Edits to an antibody Fv against a DUF3888 domain-containing protein

The target was a DUF3888 domain-containing protein from the Bacillus cereus group.

Target sequence (residues cited without a prefix): MIRYLPFILESTDNKLFMCERITDIKRLGGNNRQHELTIEVVTFEQAHSPPYNLIRITLTDPPPEEIKVTNVKRKENLSIQQLNKHCRK

Starting Fv (heavy chain H: and light chain L:, each numbered sequentially): VH: EVQLLESGGGLVQPGGSLRLSCAASGFTFSNSWMAWVRQAPGKGLEWVSRIKNGDGRTHYADSVKGRFTISRDNSKNTLYLQMNSLRAEDTAVYYCAGNTNNNNPGVYTPSALIFHHWGQGTLVTVSS VL: DIQMTQSPSSLSASVGDRVTITCRASQSIDIYLAWYQQKPGKAPKLLIYKASTLHTGVPSRFSGSGSGTEFSLTISGLQPDDFATYYCQQYFIVPLTFGQGTKVEIK

This is the structural model for those sequences.
Amino acid sequence: MIRYLPFILESTDNKLFMCERITDIKRLGGNNRQHELTIEVVTFEQAHSPPYNLIRITLTDPPPEEIKVTNVKRKENLSIQQLNKHCRK
Amino acid sequence: EVQLLESGGGLVQPGGSLRLSCAASGFTFSNSWMAWVRQAPGKGLEWVSRIKNGDGRTHYADSVKGRFTISRDNSKNTLYLQMNSLRAEDTAVYYCAGNTNNNNPGVYTPSALIFHHWGQGTLVTVSS
Amino acid sequence: DIQMTQSPSSLSASVGDRVTITCRASQSIDIYLAWYQQKPGKAPKLLIYKASTLHTGVPSRFSGSGSGTEFSLTISGLQPDDFATYYCQQYFIVPLTFGQGTKVEIK
């Protein structure tokens, strides 16, 4: 996860986040080192306060080329039930 | 040829306001992430603010947050910095800077965060 | 925030010398470091990005190295045109931060 931290911070606009996980990994082409990853985090305000936003980041990690963020999706204002369901892993 | 041309600098009293402009040419302005970087006399470089392409998400240095507003007008290839509640420590040459990002909105690489192109700078002096 | 510390603050060297400027980050920035050259009265100019990749048109006497927290810029065969101040910049996370600068003076 450290390798992807700058992309998470950039895609979340430097907001505090929790419940980070990799939800999908796909190989790209015939190269076993080249992957597409989907990372999810939940952003929050100071003192773990709402609103809670789910941020889903899709990126390619194709060594030796640069990491590239290809999509960022946001689900705003999670309910407490949605938050608890997402963060139970 | 890429050109970034700042304007709008000058002398202003503390608490005053000033609006900087940066006219861009020679690249696809609407694809670039644009920034303001300042340099106080005899001092180093300080990043001030950035605006992304697409939906135009913005970020600010803590020293200017709440007082400065970065914006862009892609139809005029122009970047702006609205500076309010100016303080003596805001005295600096203000540079317009941009990258060579050619990616569609929502797509980026780390190269979007470096400054390939710089304007000549415009001097802002905040003094009683 | 990531603090960038350059050393030395200034140096004097002769044409033809090899000089090395260092840059330290307060935490790991992986390879996301750029170097800029600034001449008096002029805007900065990008020299190097990704710690070691020369920007287009930059003379091959400039080279960069490092990763993590420690980086260096080397000028091999210093030329009169290299009289300038050099800045490192991390672009790992916002806020983007610069080193304080290293002034290179030709003897």

All complexes were modeled, and all binding outcomes were predicted from them rather than measured.

With H:G106R+L:F92E, predicted association deteriorated sharply from the starting design. H:Gly106 in CDR-H3 had grazed the target strand at Val69 to Asn71, while L:Phe92 in CDR-L3 had rested against Pro6 of the target helix. The mutant could not be placed reliably, so crowding by arginine and a charge beside nonpolar proline remained only possible causes.

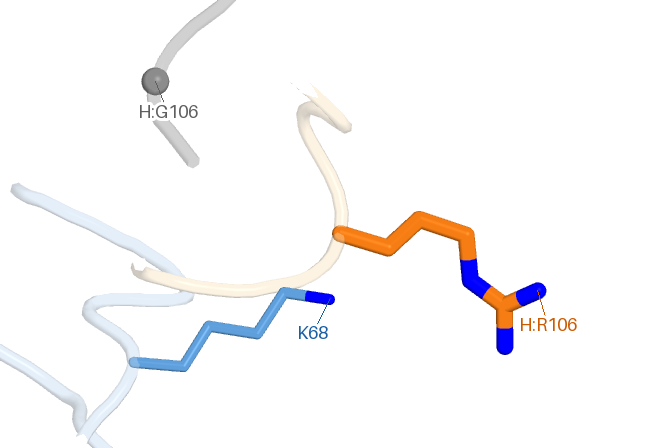
H:G106R near Lys68, overlaid on the earlier pose, with the old side chain gray, the new one orange and target residues blue. Only one of the repeated predictions is pictured each time, with dashes for its possible hydrogen bonds; only those that persist from model to model count as bonds in the text.

Introducing H:V107T+L:F92A lowered predicted affinity. In CDR-H3, threonine kept the similarly shaped valine's contacts with Lys68 and Thr70, but alanine scarcely reached Pro6. In CDR-H2, H:Lys52 and H:His59 also lost their polar bonds to the target loop residue Asp13. Reduced cover for Pro6 plausibly contributed.

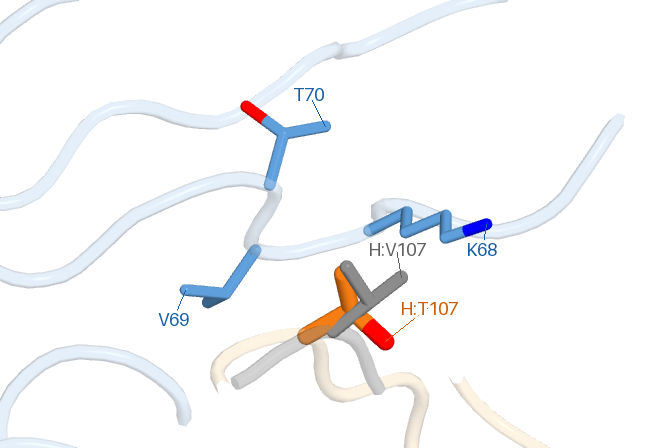
H:V107T beside Lys68, Val69 and Thr70.

Relative to the current lead, still the starting design, H:S111V+L:F92H was predicted to bind far worse. Valine lacked the hydroxyl through which H:Ser111 in CDR-H3 had hydrogen-bonded to Glu66, and histidine offered Pro6 a more polar ring. No dependable complex emerged to show which mattered.

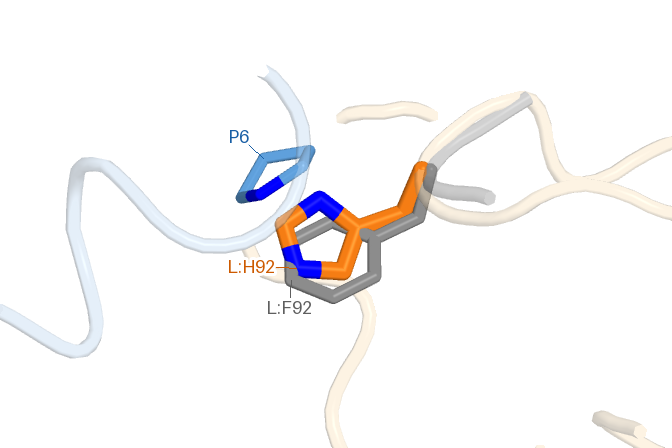
L:F92H beside Pro6, overlaid on the earlier pose.

With H:Y108P+L:F92R installed, the Fv was expected to be a greatly inferior binder. H:Tyr108 in CDR-H3 had bridged helix and strand, touching Phe7, Glu10 and Val69, hydrogen-bonding to Ser11 and the Phe7 backbone, and pairing backbones with Val69. Proline has neither an aromatic ring nor a backbone NH and probably could not substitute, although the mutant's placement was uncertain and arginine also replaced the ring facing Pro6.

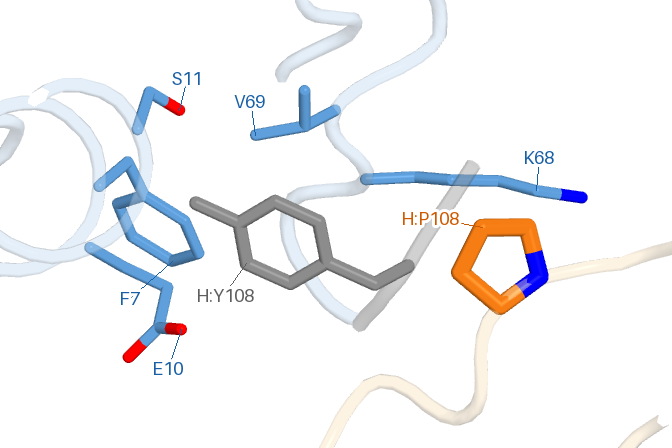
H:Y108P among Phe7, Glu10, Ser11 and Val69, overlaid on the earlier pose.

For H:K52R+H:Y108F, predicted binding moved in neither direction, and the edits were not kept. Arginine preserved lysine's salt bridges to Glu10 and Asp13, though it approached the positive Arg74. Phenylalanine retained the ring contacts and Val69 backbone pairing but gave up the hydrogen bonds to Phe7 and Ser11, suggesting that the hydroxyl was dispensable in this setting.

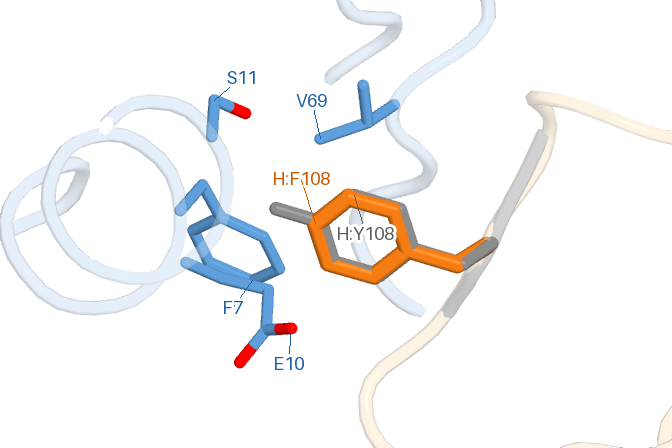
H:Y108F among Phe7, Glu10, Ser11 and Val69.

With H:T109I+H:P110F, modeled association deteriorated severely. In CDR-H3, H:Thr109 had lain against Lys68, and H:Pro110 against Phe7 and Glu66. Two bulkier neighbors may have overfilled this space or reshaped the loop, but the model was too uncertain to tell.

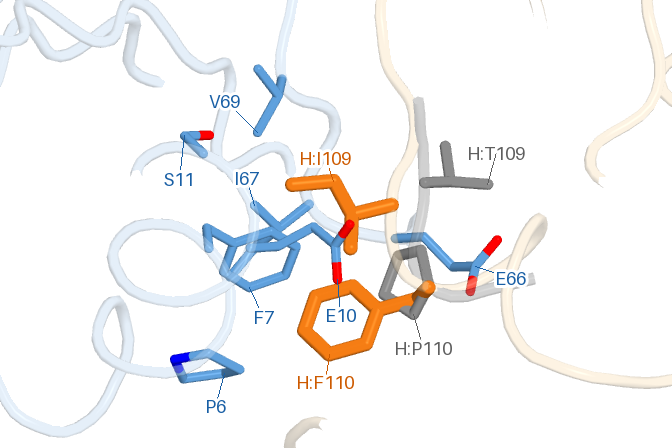
H:T109I+H:P110F near Pro6, Phe7 and Glu66, overlaid on the earlier pose.

Introducing H:R50V+H:K52R greatly lowered predicted affinity. Both original CDR-H2 residues had formed salt bridges with Glu10, and the mutant found no convincing binding position. Since H:K52R had been tolerated in another pairing, removal of the H:Arg50 charge was the likelier cause.

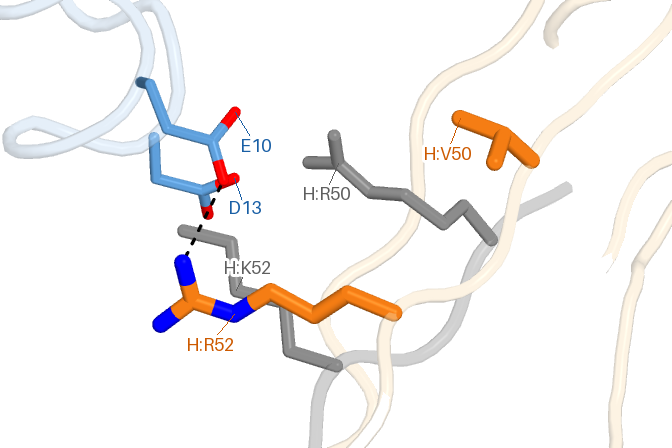
H:R50V+H:K52R beside Glu10 and Asp13.

Relative to the current lead, H:R57S+H:H59R was predicted to bind about the same and was not retained. In CDR-H2, serine replaced a salt bridge to Asp13 with a hydrogen bond and removed a positive charge near Arg74, while H:Arg59 touched Asn14 instead of Asp13. The H:Lys52 bridge to Asp13 and the L:Val94 backbone bond to Asn14 disappeared, perhaps offset by new contacts at Glu66 and Ile67.

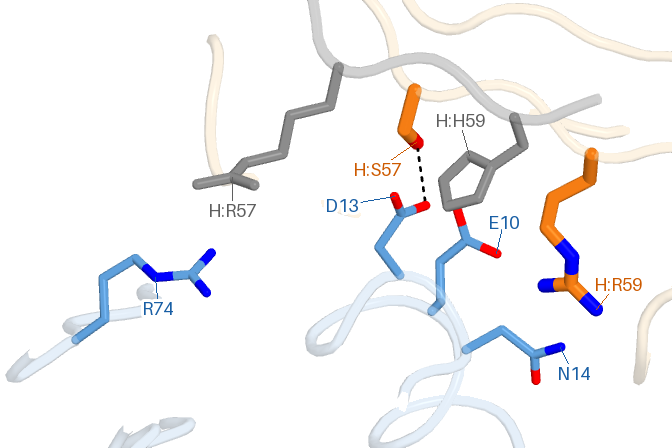
H:R57S+H:H59R near Asp13, Asn14 and Arg74.

With H:P110L+H:S111R installed, the Fv was expected to be a far superior binder, and it became the current lead. Leucine lay against Pro6 and Phe7, where proline had touched Phe7 and Glu66. Arginine ran alongside Glu66 and replaced serine's hydrogen bond with a salt bridge. The pair apparently matched a nonpolar side chain to the helix and a positive one to the acidic loop, although neither edit was tested alone.

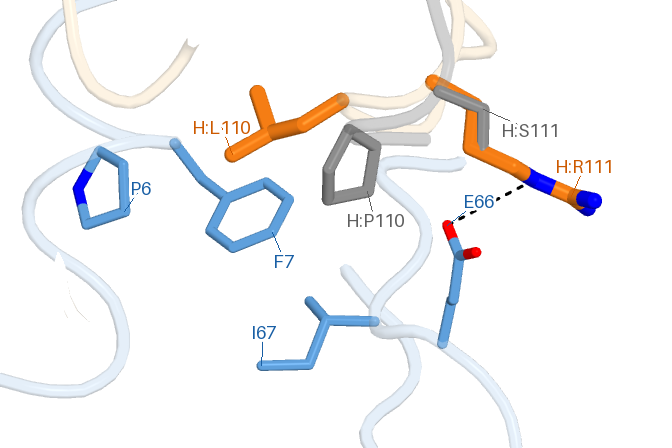
H:P110L+H:S111R beside Pro6, Phe7, Glu66 and Ile67.

For H:W33K+L:F92I, the predicted direction of binding was steeply downward from the new lead. H:Trp33 in CDR-H1 had pressed against Glu10, which lysine hardly reached despite its complementary charge. Isoleucine kept Pro6 but lost Leu5, which L:Phe92 also touched in this lead, and H:Leu110 slipped off Pro6. Broad aromatic surfaces seemed to fit this helix better.

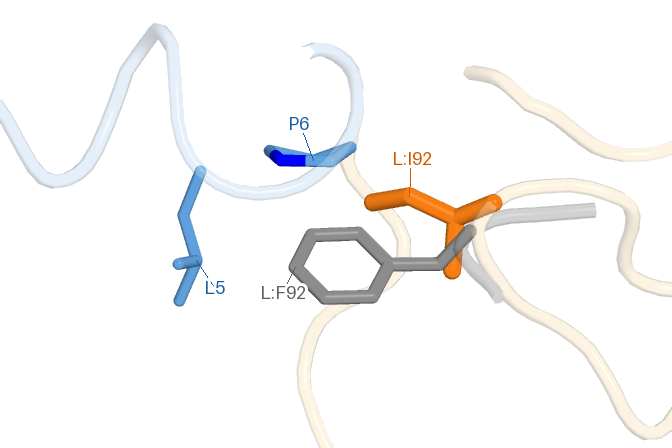
L:F92I beside Leu5 and Pro6.

With H:R57W+H:V107L, computed association deteriorated markedly. Tryptophan spread across Ser11, Thr12 and Asp13 but could not reproduce arginine's salt bridge, and H:Lys52 lost its bridge to Asp13 too. Leucine touched Thr70 but no longer Lys68. Depriving Asp13 of both positive partners may have outweighed any relief of repulsion at Arg74.

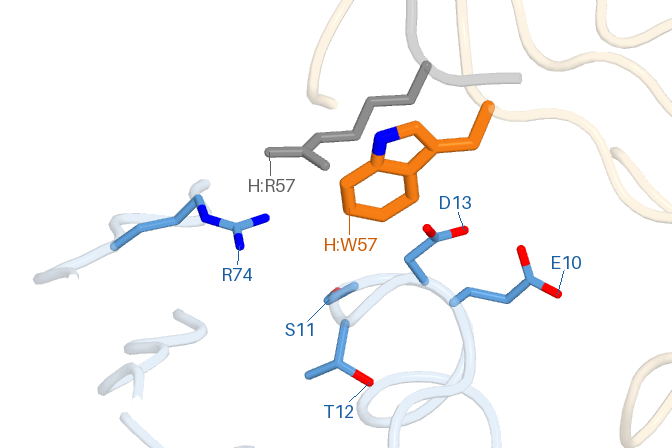
H:R57W near Ser11, Thr12, Asp13 and Arg74.

Introducing H:Y108F+H:L110S sharply lowered predicted affinity. Phenylalanine again shed tyrosine's hydrogen bonds to the helix. Serine kept Phe7 and hydrogen-bonded to Glu66 but left Pro6, while contacts around Asp13 and Asn14 rearranged. Given the earlier tolerance of H:Y108F, losing leucine's nonpolar bulk was the more plausible cause.

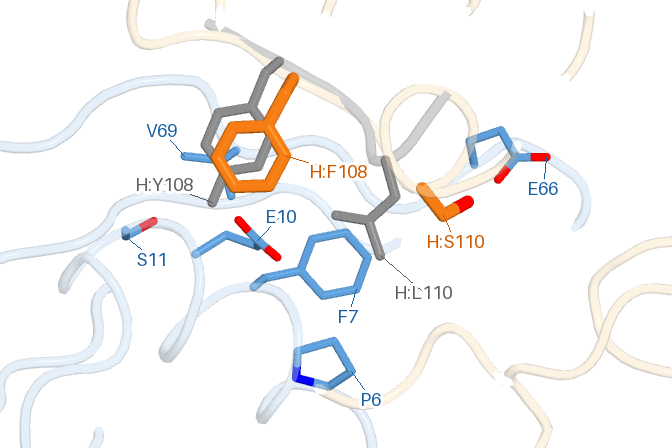
H:Y108F+H:L110S among Pro6, Phe7, Ser11, Glu66 and Val69.

Relative to the current lead, H:H59W+H:L113D was predicted to bind much worse. Tryptophan made fuller contact with Asp13 than histidine had. In CDR-H3, however, aspartate replaced a leucine at the edge of Glu10 and brought two negative charges together, so repulsion was a likely contributor.

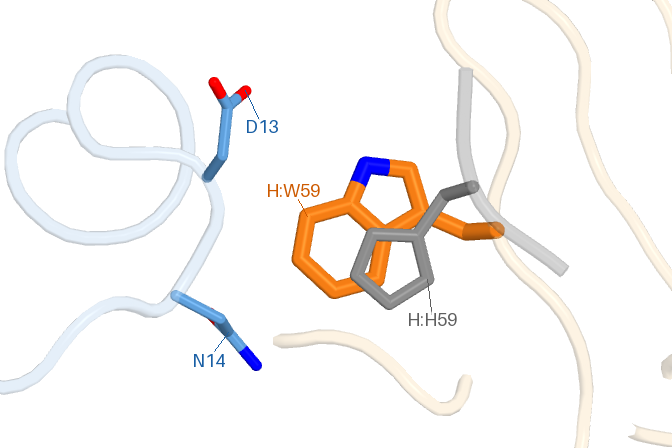
H:H59W beside Asp13 and Asn14.

With H:Y108N+H:L113E installed, the Fv was expected to be a far inferior binder. The edits removed the ring lying against Glu10 and Val69 and again put an acid at a position bordering Glu10. Either could have been costly, but no trustworthy arrangement was obtained.

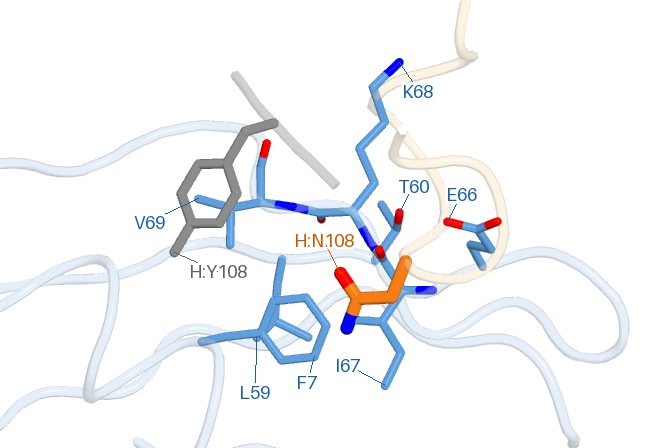
H:Y108N near Phe7, Lys68 and Val69, overlaid on the earlier pose.

For H:G106R+L:F92E, now made in the current lead, predicted binding again ran steeply downward. Glycine had skimmed Val69 to Val72, and phenylalanine had covered Leu5 and Pro6. The mutant's position remained unresolved, and the altered CDR-H3 evidently did not compensate for these charged replacements.

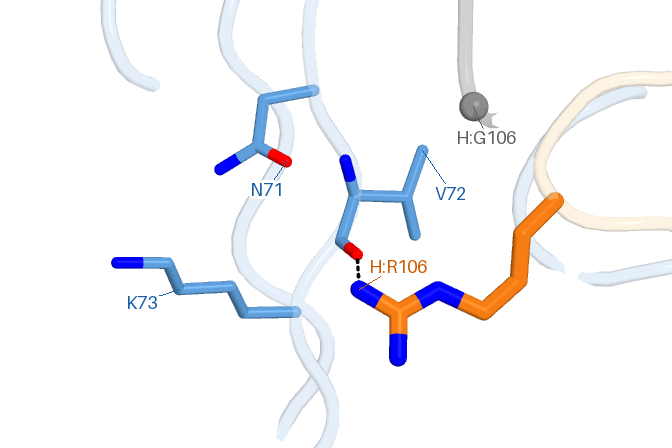
H:G106R near Asn71, Val72 and Lys73.

With L:K50R+L:V94S, predicted association improved, and this mutant became the current lead. Arginine in CDR-L2 only brushed Glu66, as lysine had, and serine in CDR-L3 kept valine's backbone hydrogen bond to Asn14. Elsewhere, H:Leu113 settled against Glu10 and L:Ile93 withdrew from Asn14. These small shifts did not clearly explain the gain.

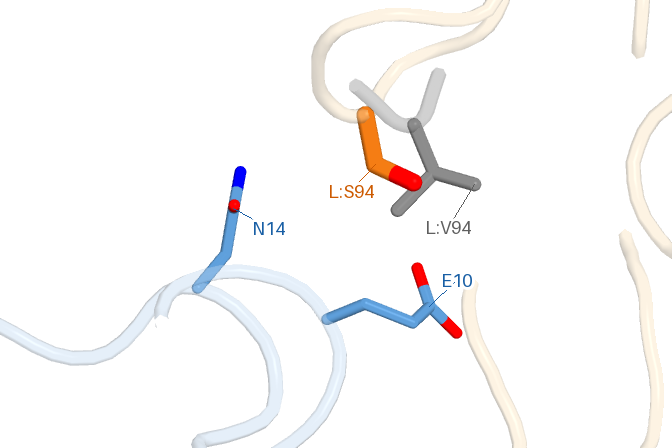
L:V94S near Glu10 and Asn14.

Introducing H:K52R+H:L113G greatly lowered computed affinity. Both original residues had contacted Glu10, but the Fv now adopted a different pose, with arginine at Gln46 and Ser49 and glycine just reaching His48. Because H:K52R had once preserved the original site, glycine may have removed support around Glu10 or loosened CDR-H3.

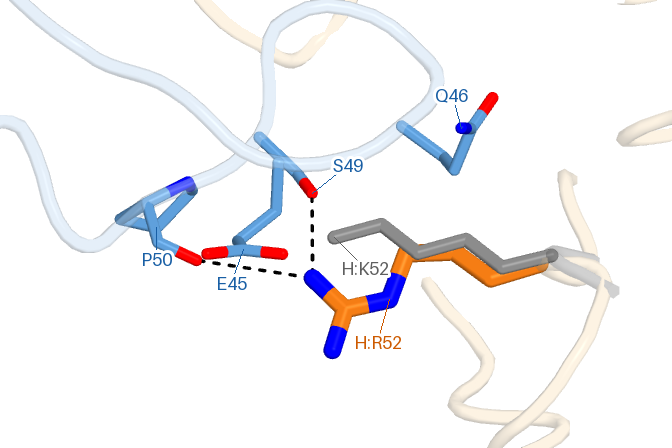
H:K52R near Glu45, Gln46, Ser49 and Pro50, with the old binder overlaid on the new pose.

Relative to the current lead, H:Y108V+H:L110R was predicted to bind far worse. Valine kept only the backbone pairing with Val69, losing tyrosine's packing and its hydrogen bonds to the helix. Arginine still touched Pro6 and Phe7 and added a hydrogen bond to the Pro6 backbone, but brought charge to a nonpolar patch. Either mismatch could have contributed.

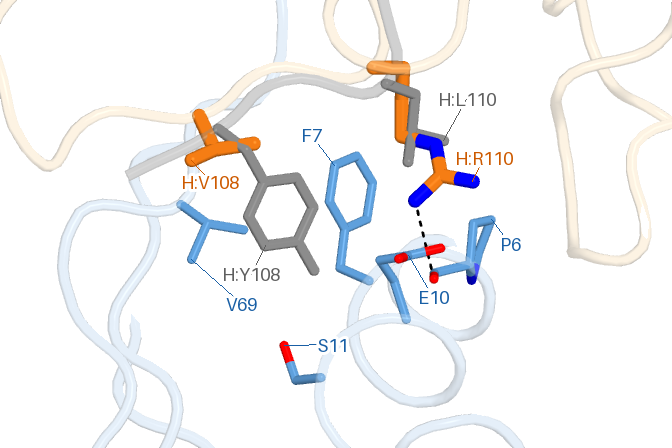
H:Y108V+H:L110R among Pro6, Phe7, Glu10, Ser11 and Val69.

The best design overall carried H:P110L+H:S111R+L:K50R+L:V94S. It was predicted to bind far better than the starting Fv, through a confidently modeled interface.

Final Fv: VH: EVQLLESGGGLVQPGGSLRLSCAASGFTFSNSWMAWVRQAPGKGLEWVSRIKNGDGRTHYADSVKGRFTISRDNSKNTLYLQMNSLRAEDTAVYYCAGNTNNNNPGVYTLRALIFHHWGQGTLVTVSS VL: DIQMTQSPSSLSASVGDRVTITCRASQSIDIYLAWYQQKPGKAPKLLIYRASTLHTGVPSRFSGSGSGTEFSLTISGLQPDDFATYYCQQYFISPLTFGQGTKVEIK

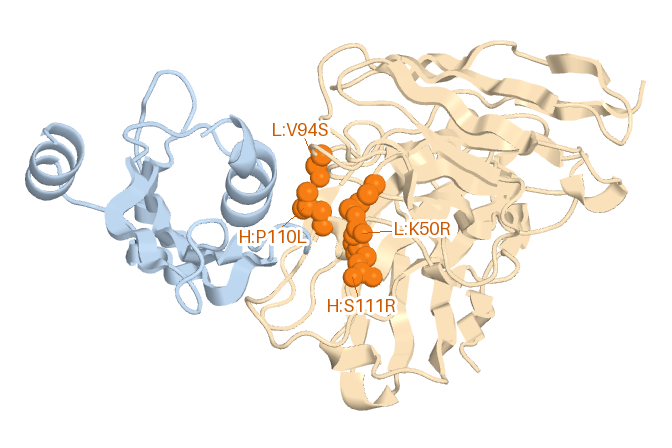
The whole final complex, with the target pale blue, the binder pale orange and side chains that differ from the start as orange spheres.

The predictions favored a binder that covered the nonpolar part of the target helix, with L:Phe92 on Leu5 and Pro6, H:Leu110 on Pro6 and Phe7, and L:Ile93 on Leu9. They favored an aromatic ring at H:108 between helix and strand, its backbone paired with Val69 and flanked by compact H:Val107 and H:Thr109. The target's acids were best met by positive partners: H:Arg50 and H:Lys52 for Glu10, H:Lys52 and H:Arg57 for Asp13, and H:Arg111 for Glu66. H:Trp33 and H:Leu113 supplied uncharged packing around Glu10, while L:Arg50 and L:Ser94 were favored together without an evident structural reason.

The predictions disfavored mutants that put an acid or glycine at H:113, removed the ring at H:33 or H:108, replaced L:Phe92 or H:Arg50, or introduced arginine at H:106, tryptophan at H:57, or serine, arginine or phenylalanine at H:110. Because every mutant carried paired edits, each of these single-position preferences remained an inference.